The target is the molybdopterin synthase sulfur carrier subunit of Streptosporangium longisporum, and the binder is an antibody Fv.

Target sequence: MARPVTLVTFVLPVALRHWAGESTEIRVFAVADREGGQPTLGSALDTLRRVHPSLEQRLRDDYGGIRRHITMFVCGENALHLGGLDCALPPAAEIFVLPALSRRQETTG

Starting binder: VH: EVQLVESGGGLVQPGGSLRLSCATSGFTTKFGLMSWVRQAPGKGLVWIGEVFLPEGFTNYTPSLKDQFTISRDNAKNTLYLQMNSLRAEDTAVYYCTRFTFKLSPSSIDEYFYWGQGTLVTVSS VL: DIQMTQSPSSLSASVGDRVTITCRASQDIDNYLNWYQQKPGKAPKLLIYYADNLDSGVPSRFSGSGSGTDFTFTISSLQPEDIATYYCQQILDPPRTFGQGTKLEIK

The site combined strand residues V11, F73, F96 and L98, a helix bearing V14, A15 and R17, and the tail from P99 onward. Target residues carry no prefix, while H: and L: mark the binder's heavy and light chains, each numbered sequentially. Nothing was assayed, so every structure and effect on binding is a model's prediction.

As far as predicted binding went, L to V at position H:103 was beneficial. Both side chains rested on F96, while nearby H:D109 gained a salt bridge with R17 and H:S106 traded hydrogen bonds to E25 and E94 for one to T24. The smaller residue may have let CDR-H3 settle differently. This mutant became the current lead.

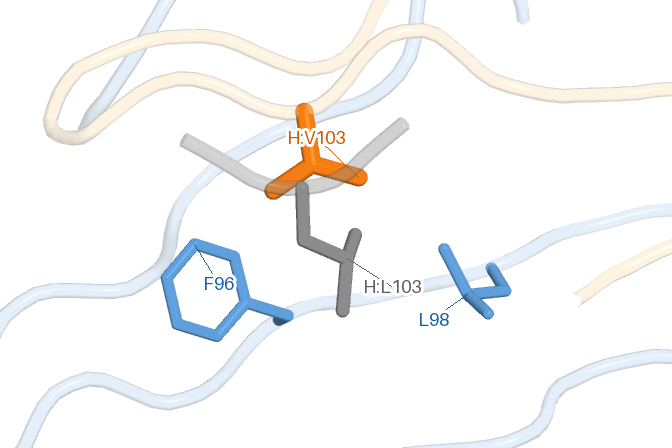
L to V at position H:103 near F96 and L98, with the old side chain gray, the new one orange and target residues blue. Dashes in these pictures mark polar contacts in a single prediction; the description keeps to bonds found in a majority of the models.

With F to Y at position H:31, the binder was predicted to hold the target far less firmly. The ring kept F73 and gained a hydrogen bond to E77, but left L98, and the R17 salt bridge disappeared. Accommodating the hydroxyl may have disturbed the surrounding fit.

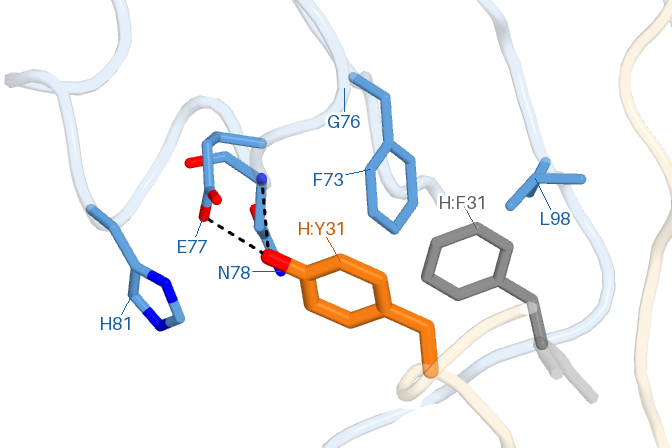
F to Y at position H:31, with F73, E77 and L98.

All told, the mutant combining L to F at position H:33, V to P at H:103 and D to K at H:109 bound far more weakly in the model. H:F33 gained packing against L101, but H:P103 only grazed F96 and H:K109 lost R17. Lysine beside arginine is a plausible liability, though it was not tested alone.

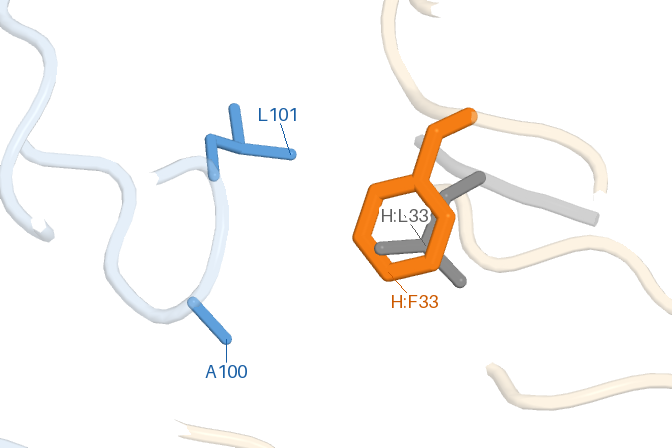
L to F at position H:33, with A100 and L101.

I to V at position H:108 was flagged as probably neutral for predicted affinity. Valine gave up L12 and V97 but kept V11, P13, F96, L98 and the backbone hydrogen bond to R17, apparently enough of this hydrophobic patch. The current lead retained isoleucine.

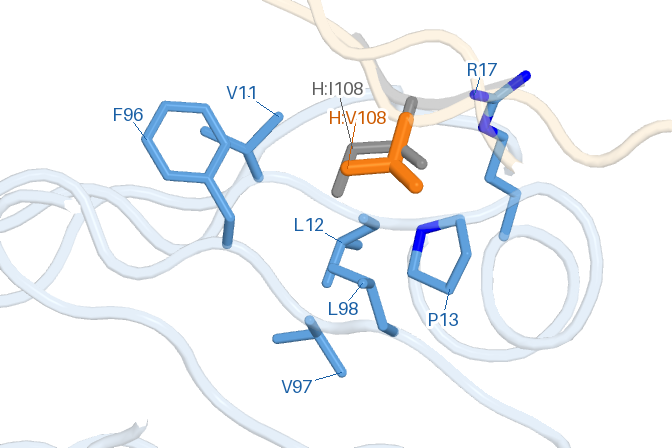
I to V at position H:108, among V11, P13, F96 and L98.

Following F to R at position H:99, the complex showed improved predicted binding. Phenylalanine had lain against A100 and L101, whereas arginine hydrogen-bonded to the backbone of P99 and A100, and L:R96 also engaged A100. Exposed backbone carbonyls suit arginine's donors, which probably explains the gain. This mutant became the current lead.

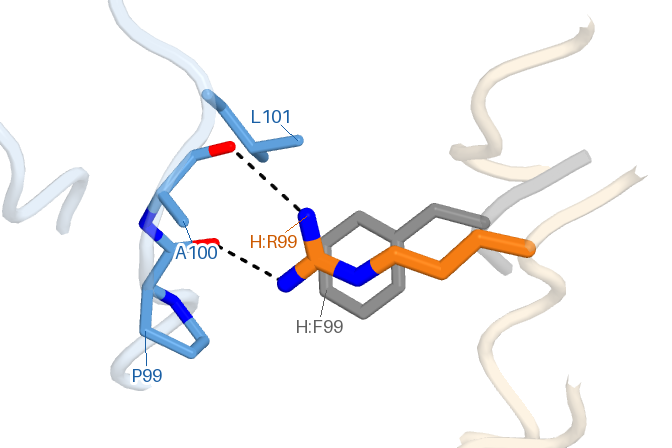
F to R at position H:99, with P99, A100 and L101.

Predicted binding after F to Y at position H:57, N to H at L:53 and P to D at L:94 was weaker. H:Y57 moved from R103 to H81 and Q105, and L:H53 stayed on V14. The backbone bond from L:94 to R104 vanished, as did that from H:N59 to S102, suggesting a looser grip on the tail.

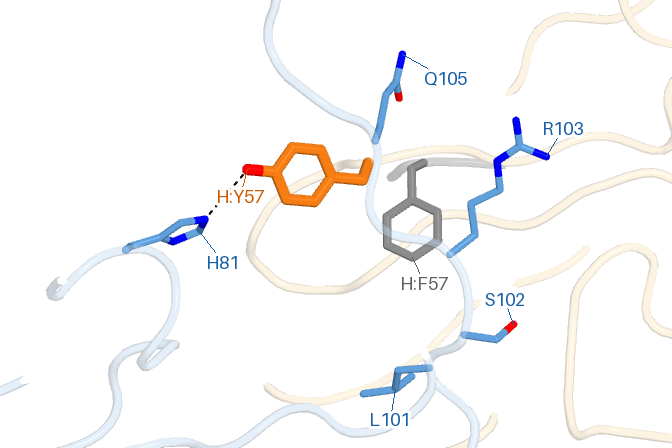
F to Y at position H:57, with H81, R103 and Q105.

For predicted binding, E to R at position H:110 was highly detrimental. Glutamate had only brushed P13 and P99, and the mutant could not be placed reliably on the target. Reversing a charge near R17 might be responsible, but the contacts cannot establish that.

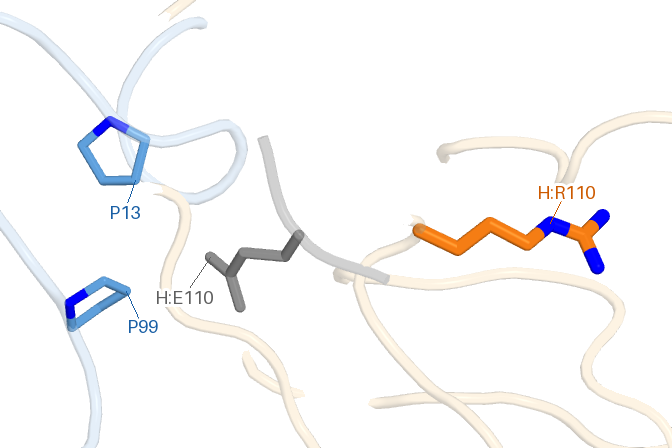
E to R at position H:110, laid onto the earlier pose, with P13 and P99.

With R to E at position H:99, the modelled hold on the target was much weaker. The hydrogen bonds to P99 and A100 disappeared, leaving only a glancing contact with A100. A carboxylate cannot donate to backbone carbonyls and probably repelled them.

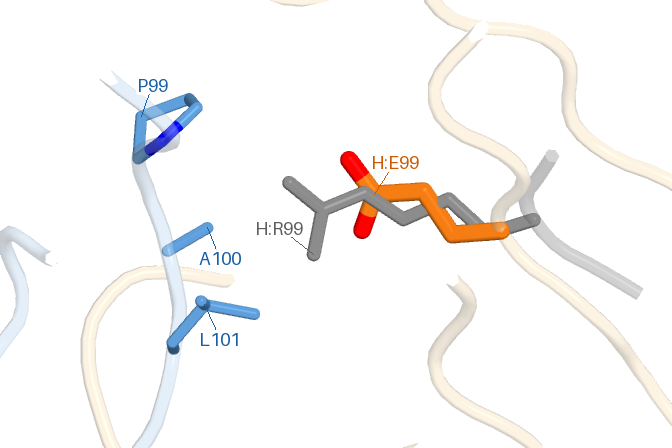
R to E at position H:99, with P99, A100 and L101.

The mutant carrying F to Y at position H:31, L to T at L:92 and R to Q at L:96 was predicted to bind far more weakly overall. H:Y31 added hydrogen bonds to E77 and N78, but L:T92 abandoned H69 for S102 and L:Q96 lost A100. Tyrosine had already been costly alone, so the light-chain changes could not be judged.

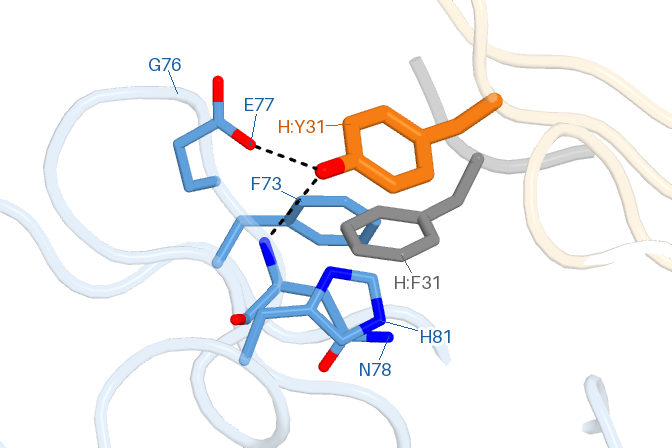
F to Y at position H:31, with the old binder laid onto the new pose, near F73, E77 and N78.

P to G at position H:54, K to I at H:102 and D to E at H:109 together signalled a predicted affinity gain. Neither H:54 nor H:102 made lasting target contact before or after, and H:E109 preserved the R17 salt bridge. H:F57 gained packing with L101 and S102, perhaps through altered loop shape, but no single change could be credited. All three entered the current lead.

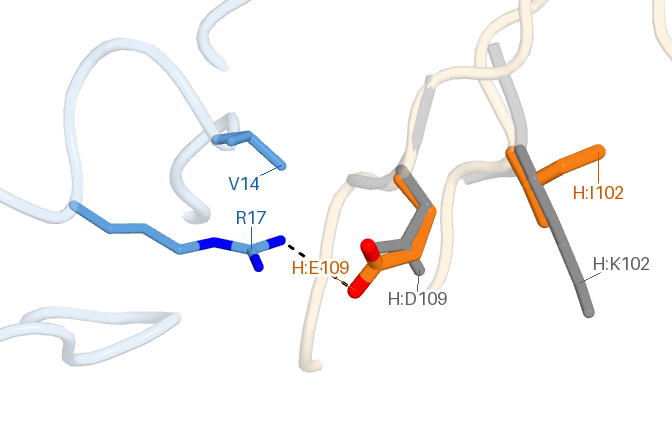
D to E at position H:109 and K to I at H:102, with V14 and R17.

Following S to V at position H:104, P to V at H:105 and Y to L at L:50, modelled binding was severely impaired. The valines lost their predecessors' faint contacts around V11 and F96, while L:L50 still covered V14 and A15. H:R99 lost its bonds to the target backbone, hinting that CDR-H3 had shifted.

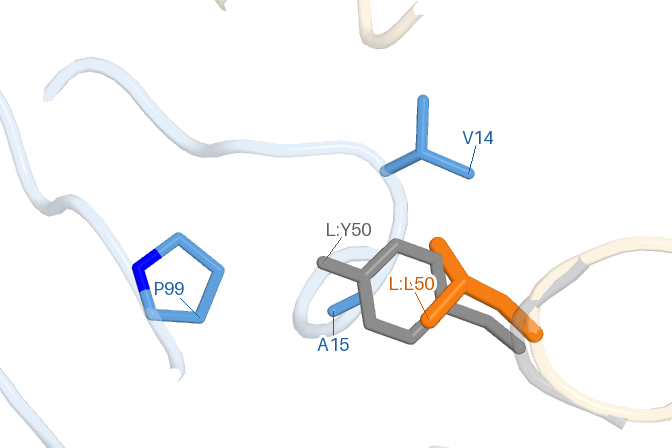
Y to L at position L:50, with V14, A15 and P99.

Predicted binding after N to T at position H:59 was about the same. Asparagine's hydrogen bonds to the backbone of S102 and R104 gave way to packing against E106. New bonds elsewhere, including H:E50 to S102, may have compensated. The current lead kept asparagine.

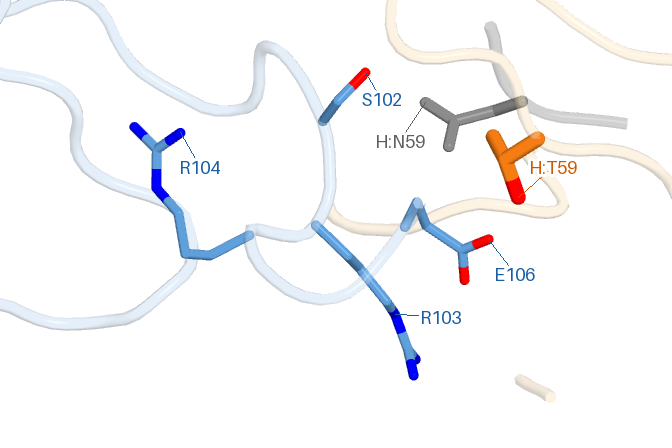
N to T at position H:59, with S102, R104 and E106.

Where predicted binding was concerned, R to W at position H:99 was detrimental. Tryptophan leaned on A100 without replacing arginine's hydrogen bonds, and H:L33 and H:F57 lost L101. As with phenylalanine, aromatic bulk seemed a poor substitute for bonding to the backbone.

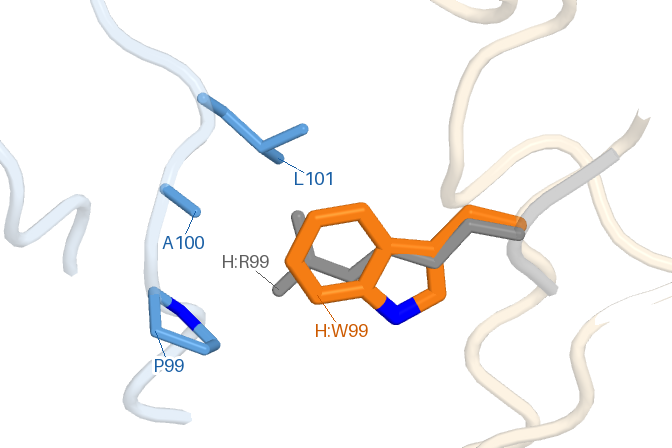
R to W at position H:99, with P99, A100 and L101.

With D to V at position L:30, the binder was expected to hold the target about as firmly. A salt bridge with R58 was exchanged for hydrophobic contact with W19, apparently an even trade. The change was not carried forward.

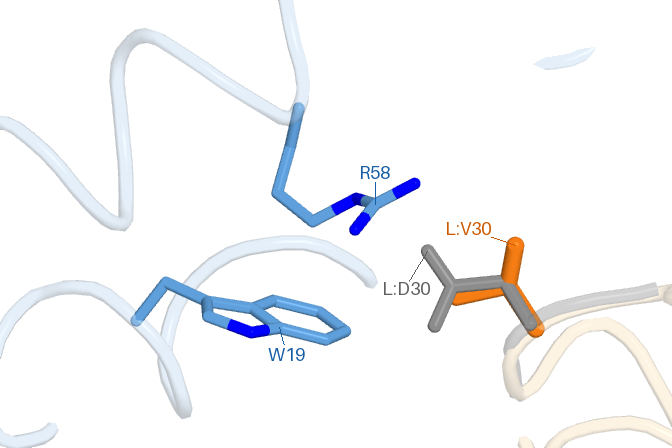
D to V at position L:30, with W19 and R58.

All told, R to W at position H:99, Y to I at L:49 and P to L at L:94 gave a mutant predicted to bind more weakly. H:W99 again lacked the backbone bonds, L:I49 lost V14 and L:L94 lost R104. Tryptophan alone had produced a similar decline, leaving the cost of the other changes unclear.

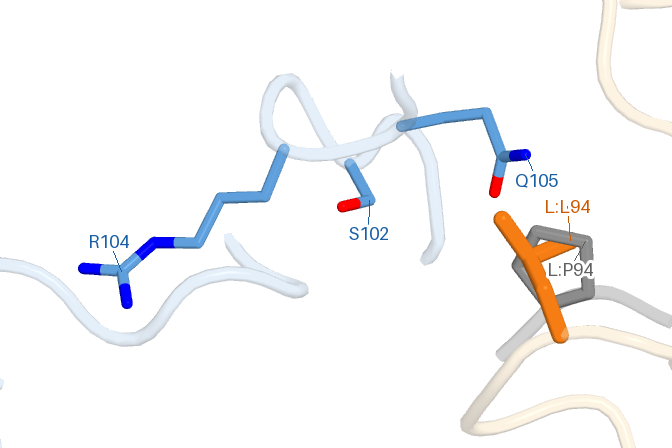
P to L at position L:94, with S102, R104 and Q105.

N to E at position L:53 registered as making little difference to predicted affinity. Glutamate met V14 more fully than asparagine had, but sat near the like-charged E22, so the effects may have cancelled. The current lead was unchanged.

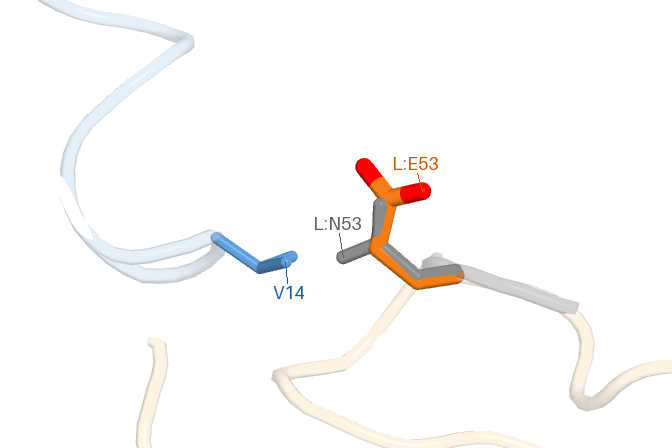
N to E at position L:53, with V14.

Following F to I at position H:31, I to L at L:91 and L to F at L:92, the complex showed impaired binding in the model. The light-chain positions kept their contacts, marginal with A100 and closer with H69. H:I31 lost F73 and scarcely reached L98, making the missing ring a plausible but unproven cause.

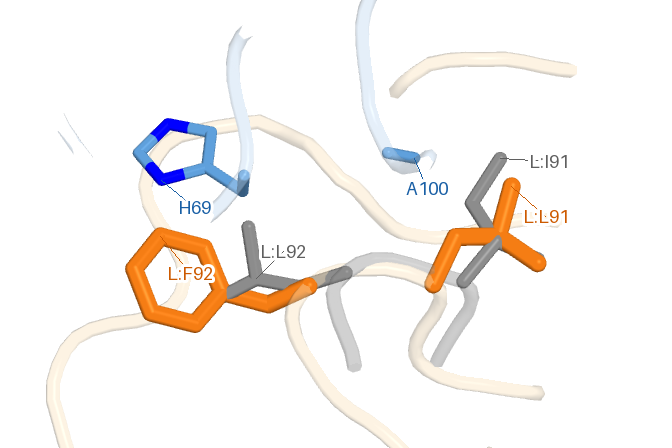
L to F at position L:92 and I to L at L:91, with H69 and A100.

Computed binding after P to A at position H:105 was essentially the same. Proline had only skimmed V11, E25, E94 and F96, and alanine did likewise except for F96. The ring seemed dispensable here, but the change was not adopted.

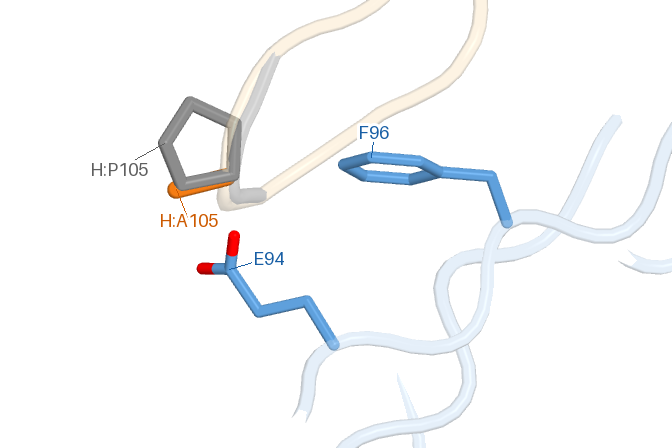
P to A at position H:105, with E94 and F96.

The best design overall carried P to G at position H:54, F to R at H:99, K to I at H:102, L to V at H:103 and D to E at H:109. Its predicted binding was far better than the starting design's, with a confidently modelled interface.

Final binder: VH: EVQLVESGGGLVQPGGSLRLSCATSGFTTKFGLMSWVRQAPGKGLVWIGEVFLGEGFTNYTPSLKDQFTISRDNAKNTLYLQMNSLRAEDTAVYYCTRRTFIVSPSSIEEYFYWGQGTLVTVSS VL: DIQMTQSPSSLSASVGDRVTITCRASQDIDNYLNWYQQKPGKAPKLLIYYADNLDSGVPSRFSGSGSGTDFTFTISSLQPEDIATYYCQQILDPPRTFGQGTKLEIK

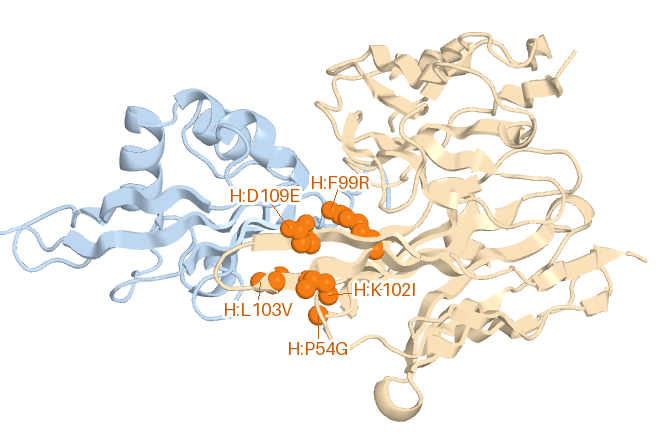
The whole final complex, with the target pale blue, the binder pale orange and side chains that differ from the start as orange spheres.

The predictions favored hydrophobic side chains over the target's strands and hydrogen-bond donors along its tail. The clearest preference was arginine at H:99, bonding to the backbone of P99 and A100 alongside L:R96. Over the strands, the model favored plain phenylalanine at H:31 against F73 and L98, valine at H:103 on F96, and isoleucine or valine at H:108 around V11 and P13. Every lead kept an acid at H:109, which came to pair with R17, and tyrosines at L:32, L:49 and L:50 around V14 and A15, though these were not tested singly.

Positions H:59, H:105, L:30 and L:53 tolerated the single changes tried. The predictions argued against tyrosine at H:31, acidic or aromatic residues at H:99, arginine at H:110 and, less certainly, lysine at H:109. An added hydrogen bond did not pay off in the model when the surrounding contacts gave way.